Q: What chemical problem does this site pose?

A: The target, nucleoid-associated protein DWQ43_07360 from Acidobacteriota, presents a largely helical surface where acidic side chains sit beside methionine and leucine. A binder must cover the oily patches without leaving the carboxylates short of polar partners. All structures and outcomes here are computed, not measured.

Q: The target sequence, possibly a single domain, is: MKMPGGFDLNSMMQQAKEMQEQMGREMKEMKVEASAGGGAVAVKMRGDFEVLELVISPDLVKDGDTEMIQDLTVAALNEARRKVEESLKGKLGGMLPPGMGF

The starting nanobody is: QVQLQESGGGLVQAGGSLRLSCAASGNIKDITIMGWYRQAPGKEREFVAAISRKLRTLYADSVKGRFTISRDNAKNTVYLQMNSLKPEDTAVYYCASGPQSYWGQGTQVTVSS

The predicted pose of the binder on its target:
């Protein structure tokens, strides 16, 4: 199917498919690291938001403060998510919102 | 939403002491951990200390033995006692709370040699 003006709908659809596939590959190759509590909880996350690793300091576990462990884990995970979002917006050329100064 | 208000910064000579305070207000039920970060000019913000509702503490290695974090749960206020201050402690100090990230506007600490 061809459109007036030299546009080719099939070619445009194929280019969109290839771009989507490339973006998916770039997301899976991207990895970020984040931590909370000075490294007491550390996380690795892939660009498609899959959590790859979670490390909790043995000292934190010894204290037995479950609420602190949970809070630091949430904080580390959310920081990793923000880093992925910032990296994805940079690759897409989008404007990053003003946010955390980390 | 949570507001954090720091106070207690200032100018002090090396070897001196300062005590920072941070009062939390608003939806304080959302706050479980509170702490302090600092940022020197041209450097990234770094962790200083944190304290839980159960008063368990964490410190950066660079401040252990010199800084003490404490918390008054009834007042929703966290304190940072800073002793034996060094010029490298010069920074803007930010109060922070979690698990959702809330930040104060910062208070300047300057340690002269």

Numbering is sequential along each chain. What does Thr32Gly do in the nanobody's CDR1?

A: Thr32 lies against target Glu67 and hydrogen-bonds to Asp71. The rank is essentially unchanged, and the parent sequence stays. Glycine only grazes those residues, but the pose shifts and the backbone of binder Ile33 bonds to Asp71, perhaps compensating.

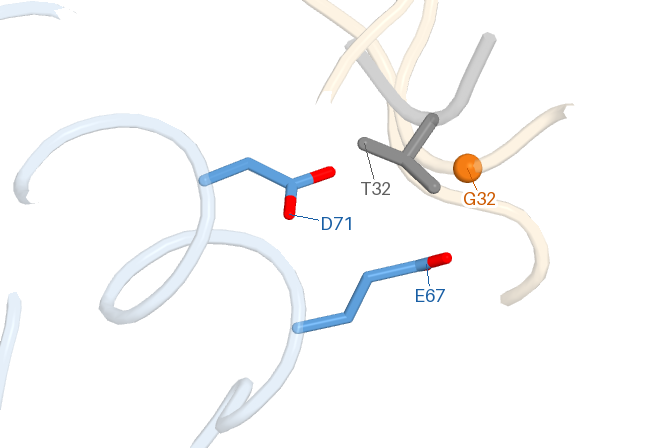
Thr32Gly beside Glu67 and Asp71, with the old side chain gray, the new residue orange and the target blue. Dashes in these pictures mark polar contacts in a single prediction; the text goes by what most predictions agree on, which may be fewer bonds.

Q: And Pro99Ala, in CDR3?

A: Pro99 rests on target Asp71. Again the rank holds level, so proline stays. The variant has no reliable pose, leaving alanine's contacts unknown.

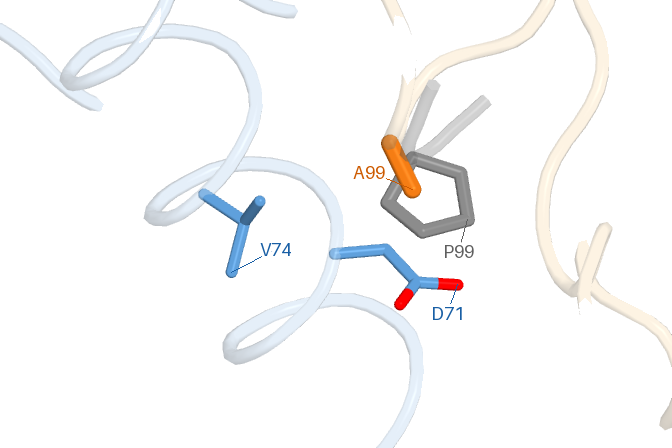
Pro99Ala with target Asp71 and Val74.

Q: What about Arg56Tyr, in CDR2?

A: Arg56 contacts target Asp63 and Asp65. Tyrosine brings a predicted loss and cannot be placed with confidence. A bulky neutral ring may suit this acidic patch poorly.

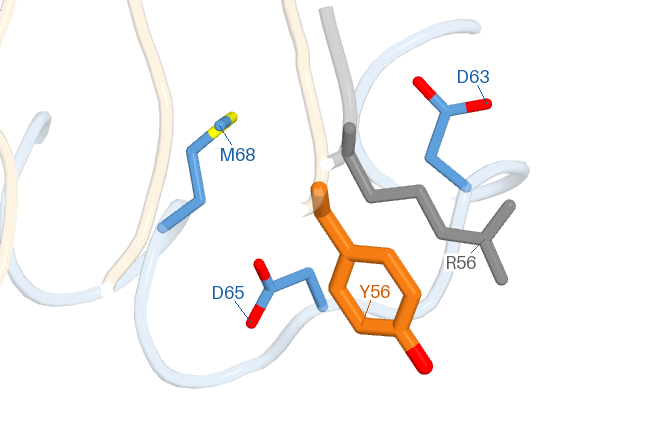
Arg56Tyr with target Asp63, Asp65 and Met68.

Q: How does Thr32Tyr/Arg53His fare?

A: Thr32 touches target Glu67 and bonds to Asp71, while Arg53, in CDR2, forms a salt bridge with Glu67. The pair ranks lower, with an uncertain pose. Crowding at 32 or losing the charge at 53 could be responsible.

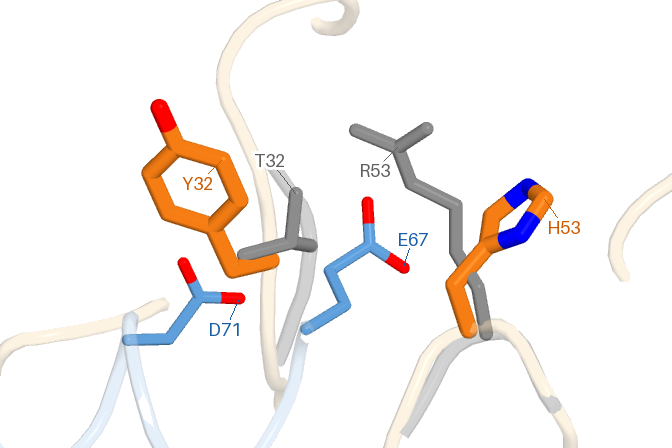
Thr32Tyr/Arg53His laid onto the parent's pose, with target Glu67 and Asp71.

Q: What happens with Arg56Asp?

A: This replaces the arginine lying along target Asp63 and Asp65. The result is a predicted loss, with no dependable pose. Repulsion among neighboring carboxylates is a plausible cause.

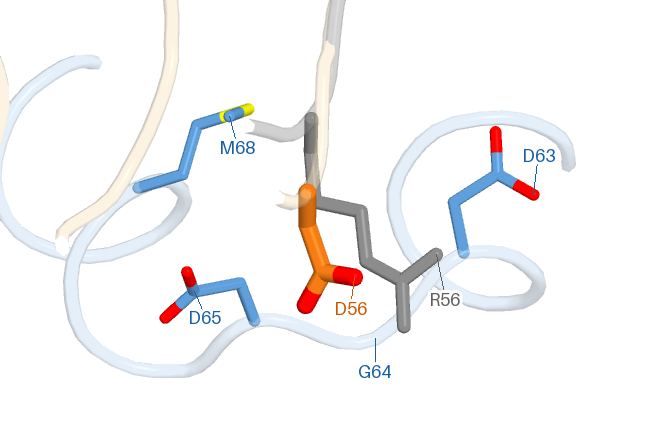
Arg56Asp with target Asp63, Gly64, Asp65 and Met68.

Q: And Ser101Ala?

A: Ser101, in CDR3, only brushes target Met100. Alanine ranks lower and leaves the pose unresolved. So faint a contact does not explain the result.

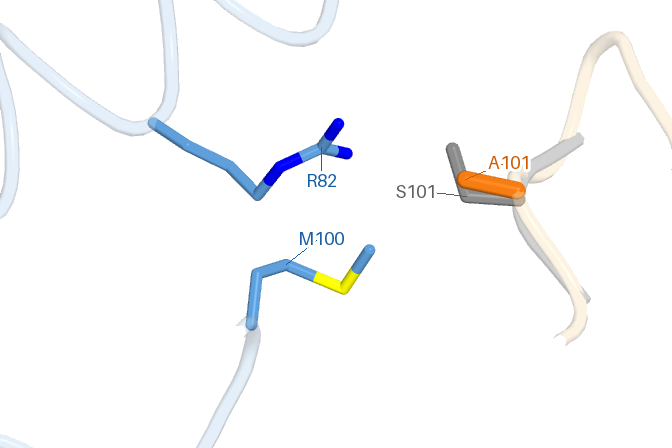
Ser101Ala laid onto the parent's pose, with target Arg82 and Met100.

Q: What does Ser52Ala do?

A: Ser52, in CDR2, hydrogen-bonds to target Asp65 and sits against Met68. A predicted loss follows, without a trustworthy pose. Alanine is essentially serine minus its hydroxyl, which suggests that the bond to Asp65 matters.

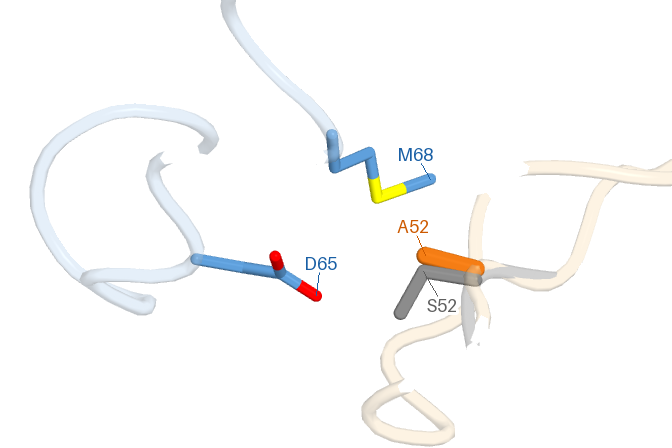
Ser52Ala with target Asp65 and Met68.

Q: How about Ile33Thr?

A: Ile33, in CDR1, nestles against target Met68, Asp71 and Leu72. The predicted gain is large, and this variant becomes the parent sequence. The pose shifts: Thr33 hydrogen-bonds to Asp71 through its side chain, and to Glu67 and Asp71 through its backbone. Binder Arg53 adds a backbone bond to Glu67, while Trp103 leaves target Met100. Threonine keeps isoleucine's branched shape but offers a hydroxyl, probably a better neighbor for the carboxylate.

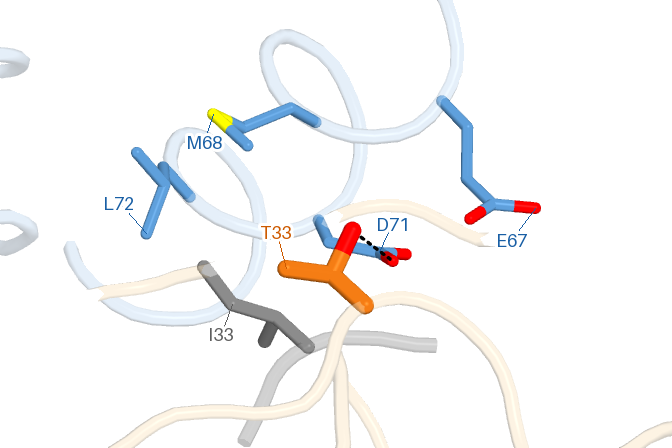
Ile33Thr with target Glu67, Met68, Asp71 and Leu72.

Q: What comes of Thr33Asn/Leu58Val?

A: Thr33 makes those bonds to target Glu67 and Asp71, and Leu58, in CDR2, leans on Met68. This variant ranks far lower and has no reliable pose. Asparagine may misplace its hydrogen-bond donor, or valine may fall short of Met68; the round cannot separate them.

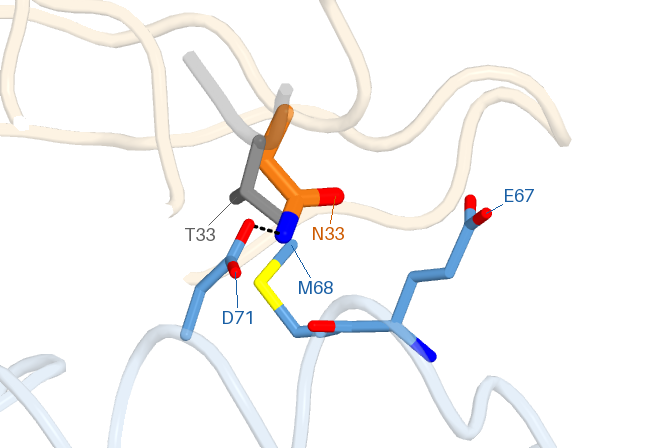
Thr33Asn with target Glu67, Met68 and Asp71.

Q: And Arg56His/Pro99Ala?

A: In this parent, Arg56 bonds to the backbone of target Lys62 and Asp63 and lies along Asp63, Gly64 and Asp65. Pro99 touches Asp71 and Val74. The pair ranks higher, and both substitutions carry forward. His56 contacts Asp63 and Asp65 and hydrogen-bonds to the latter, while Ala99 keeps proline's partners. Binder Arg53 loses its backbone bond and packing with Glu67 but retains the salt bridge. A compact donor may suit Asp65, although histidine cannot take sole credit, since Pro99Ala's level result comes from a different parent.

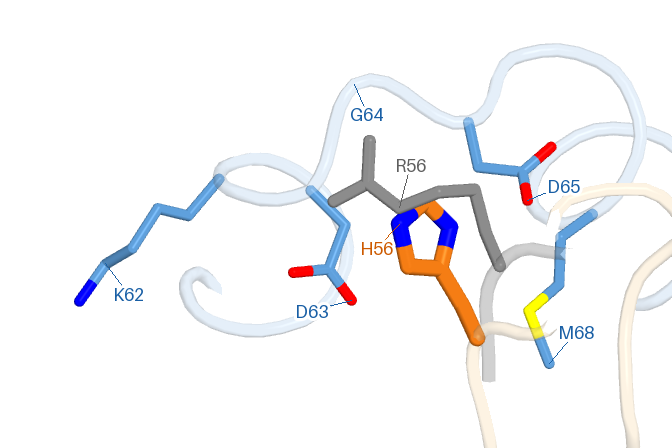
Arg56His with target Lys62, Asp63, Gly64, Asp65 and Met68.

Q: What does Leu58Phe do?

A: Leu58 rests against target Met68. Phenylalanine gives a predicted loss. Its ring meets target Ala40, Asp59 and Leu60 instead, and these contacts apparently do not make up for leaving the methionine.

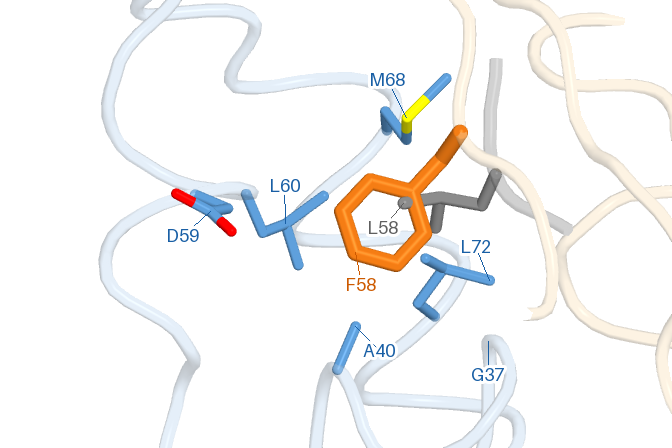
Leu58Phe with target Gly37, Ala40, Asp59, Leu60, Met68 and Leu72.

Q: What about Ile51Lys?

A: Ile51, in CDR2, has only marginal contact with target Met68. Lysine ranks far lower. It too just grazes Met68, but binder His56 trades its bond to Asp65 for one to Asp63 and now touches Leu60 and Met68. Position 51 usually faces a nanobody's core, so a charge there may disturb the loop.

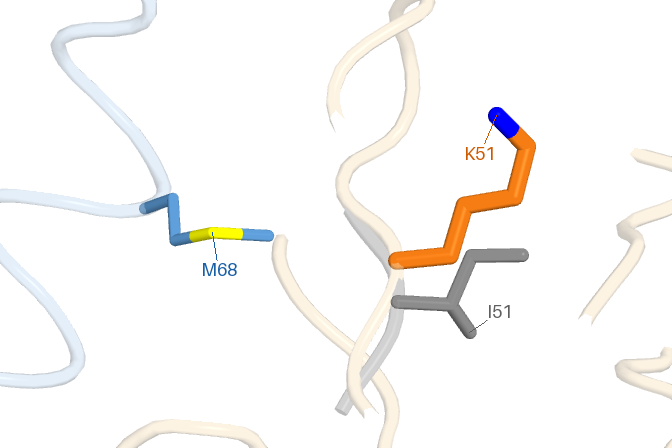
Ile51Lys with target Met68.

Q: How does Arg53Pro/Ala99Ser fare?

A: Arg53 holds the salt bridge to target Glu67, and Ala99 touches Asp71 and Val74. Together the substitutions produce a predicted loss. Pro53 scarcely reaches Glu67, and Ser99 keeps only Val74. The missing salt bridge is a likely contributor, though neither change is isolated.

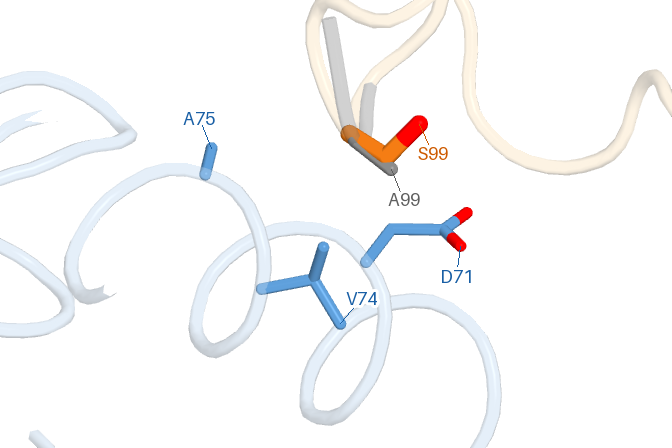
Ala99Ser with target Asp71, Val74 and Ala75.

Q: And Thr33Phe/His56Tyr?

A: Thr33 now touches target Met68 and bonds to Asp71 through both backbone and side chain. His56 contacts Asp63 and bonds to Asp65. The predicted loss is large, and the pose is uncertain. Phenylalanine has no hydroxyl for Asp71, and tyrosine may be too bulky at 56, consistent with Arg56Tyr; either could contribute.

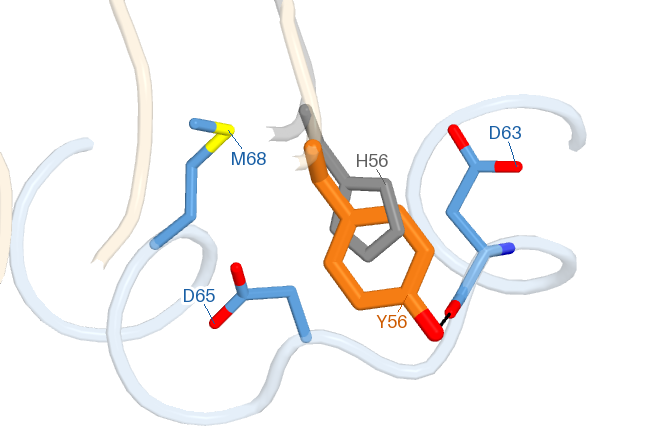
His56Tyr with target Asp63, Asp65 and Met68.

Q: What happens with Ile51Arg?

A: The isoleucine lies at the fringe of target Met68. Arginine ranks far lower. It hardly touches Met68 either, and binder Leu58 loses its contact with that residue. As with lysine, a long charged side chain probably unsettles CDR2.

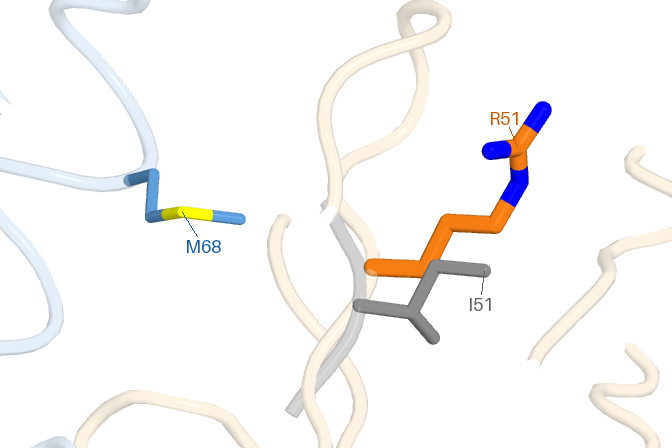
Ile51Arg with target Met68.

Q: How about Gly98Ile?

A: Gly98, in CDR3, only skims target Asp71, Leu72 and Ala75. Isoleucine brings a predicted gain and joins the parent sequence. It settles against Leu72, while binder Gln100 loses contact with Ala75. The added hydrocarbon probably covers an oily patch that glycine leaves open.

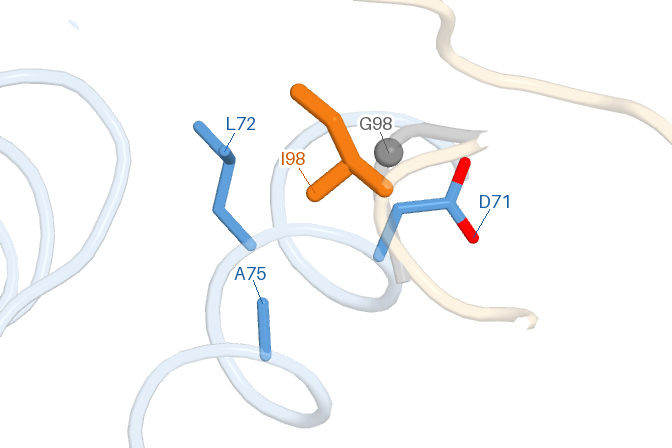
Gly98Ile with target Asp71, Leu72 and Ala75.

Q: And Ser52Arg?

A: Ser52 still bonds to target Asp65 and touches Met68. Arginine ranks far lower, with no dependable pose, so serine stays. Despite the nearby acids, arginine may be too large here. Taken with Ser52Ala, this suggests a need for a small hydrogen-bond donor.

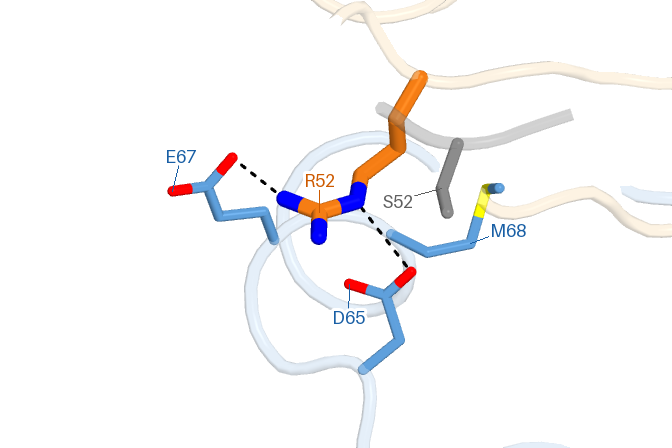
Ser52Arg with target Asp65, Glu67 and Met68.

Q: Which design ranks highest overall?

A: The one carrying Ile33Thr/Arg56His/Gly98Ile/Pro99Ala. It ranks far higher than the start, and its interface is predicted with confidence. Its sequence is: QVQLQESGGGLVQAGGSLRLSCAASGNIKDITTMGWYRQAPGKEREFVAAISRKLHTLYADSVKGRFTISRDNAKNTVYLQMNSLKPEDTAVYYCASIAQSYWGQGTQVTVSS

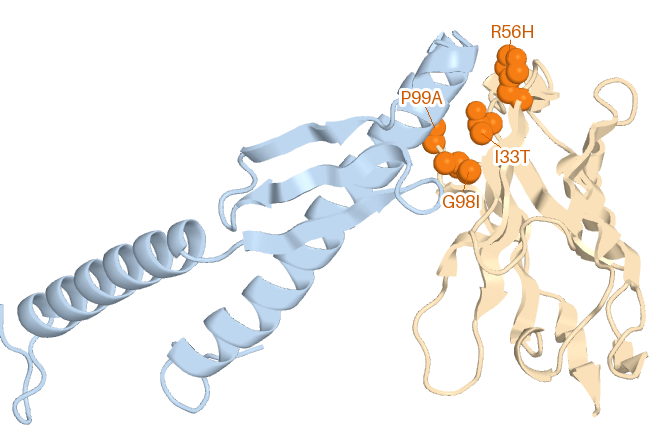
The final complex, with the target pale blue, the binder pale orange and side chains that differ from the start as orange spheres.

Q: So what does this target want from a binder?

A: The predictions favor compact hydrogen-bond donors at the acids: binder Thr33 at target Asp71, and Ser52 and His56 at Asp65, although histidine's benefit is seen only alongside Ala99. Thr32 also bonds to Asp71 but appears dispensable in the starting design, and Arg53 supplies a salt bridge to Glu67.

On the oily surface, they favor aliphatic side chains, with binder Leu58 on target Met68 and Ile98 on Leu72. Ala99 sits by Val74, and framework Phe47 covers Gly37 and Gly38. Binder Ile51 and Ser101 are best kept despite their faint contacts.

They disfavor alanine or arginine at binder position 52, aspartate or tyrosine at 56, phenylalanine at 58, and lysine or arginine at 51. Aromatic rings at 32 and 33 are also suspect, though seen only in paired substitutions. Even on this acidic surface, added positive charge appears to be no substitute for a side chain that fits.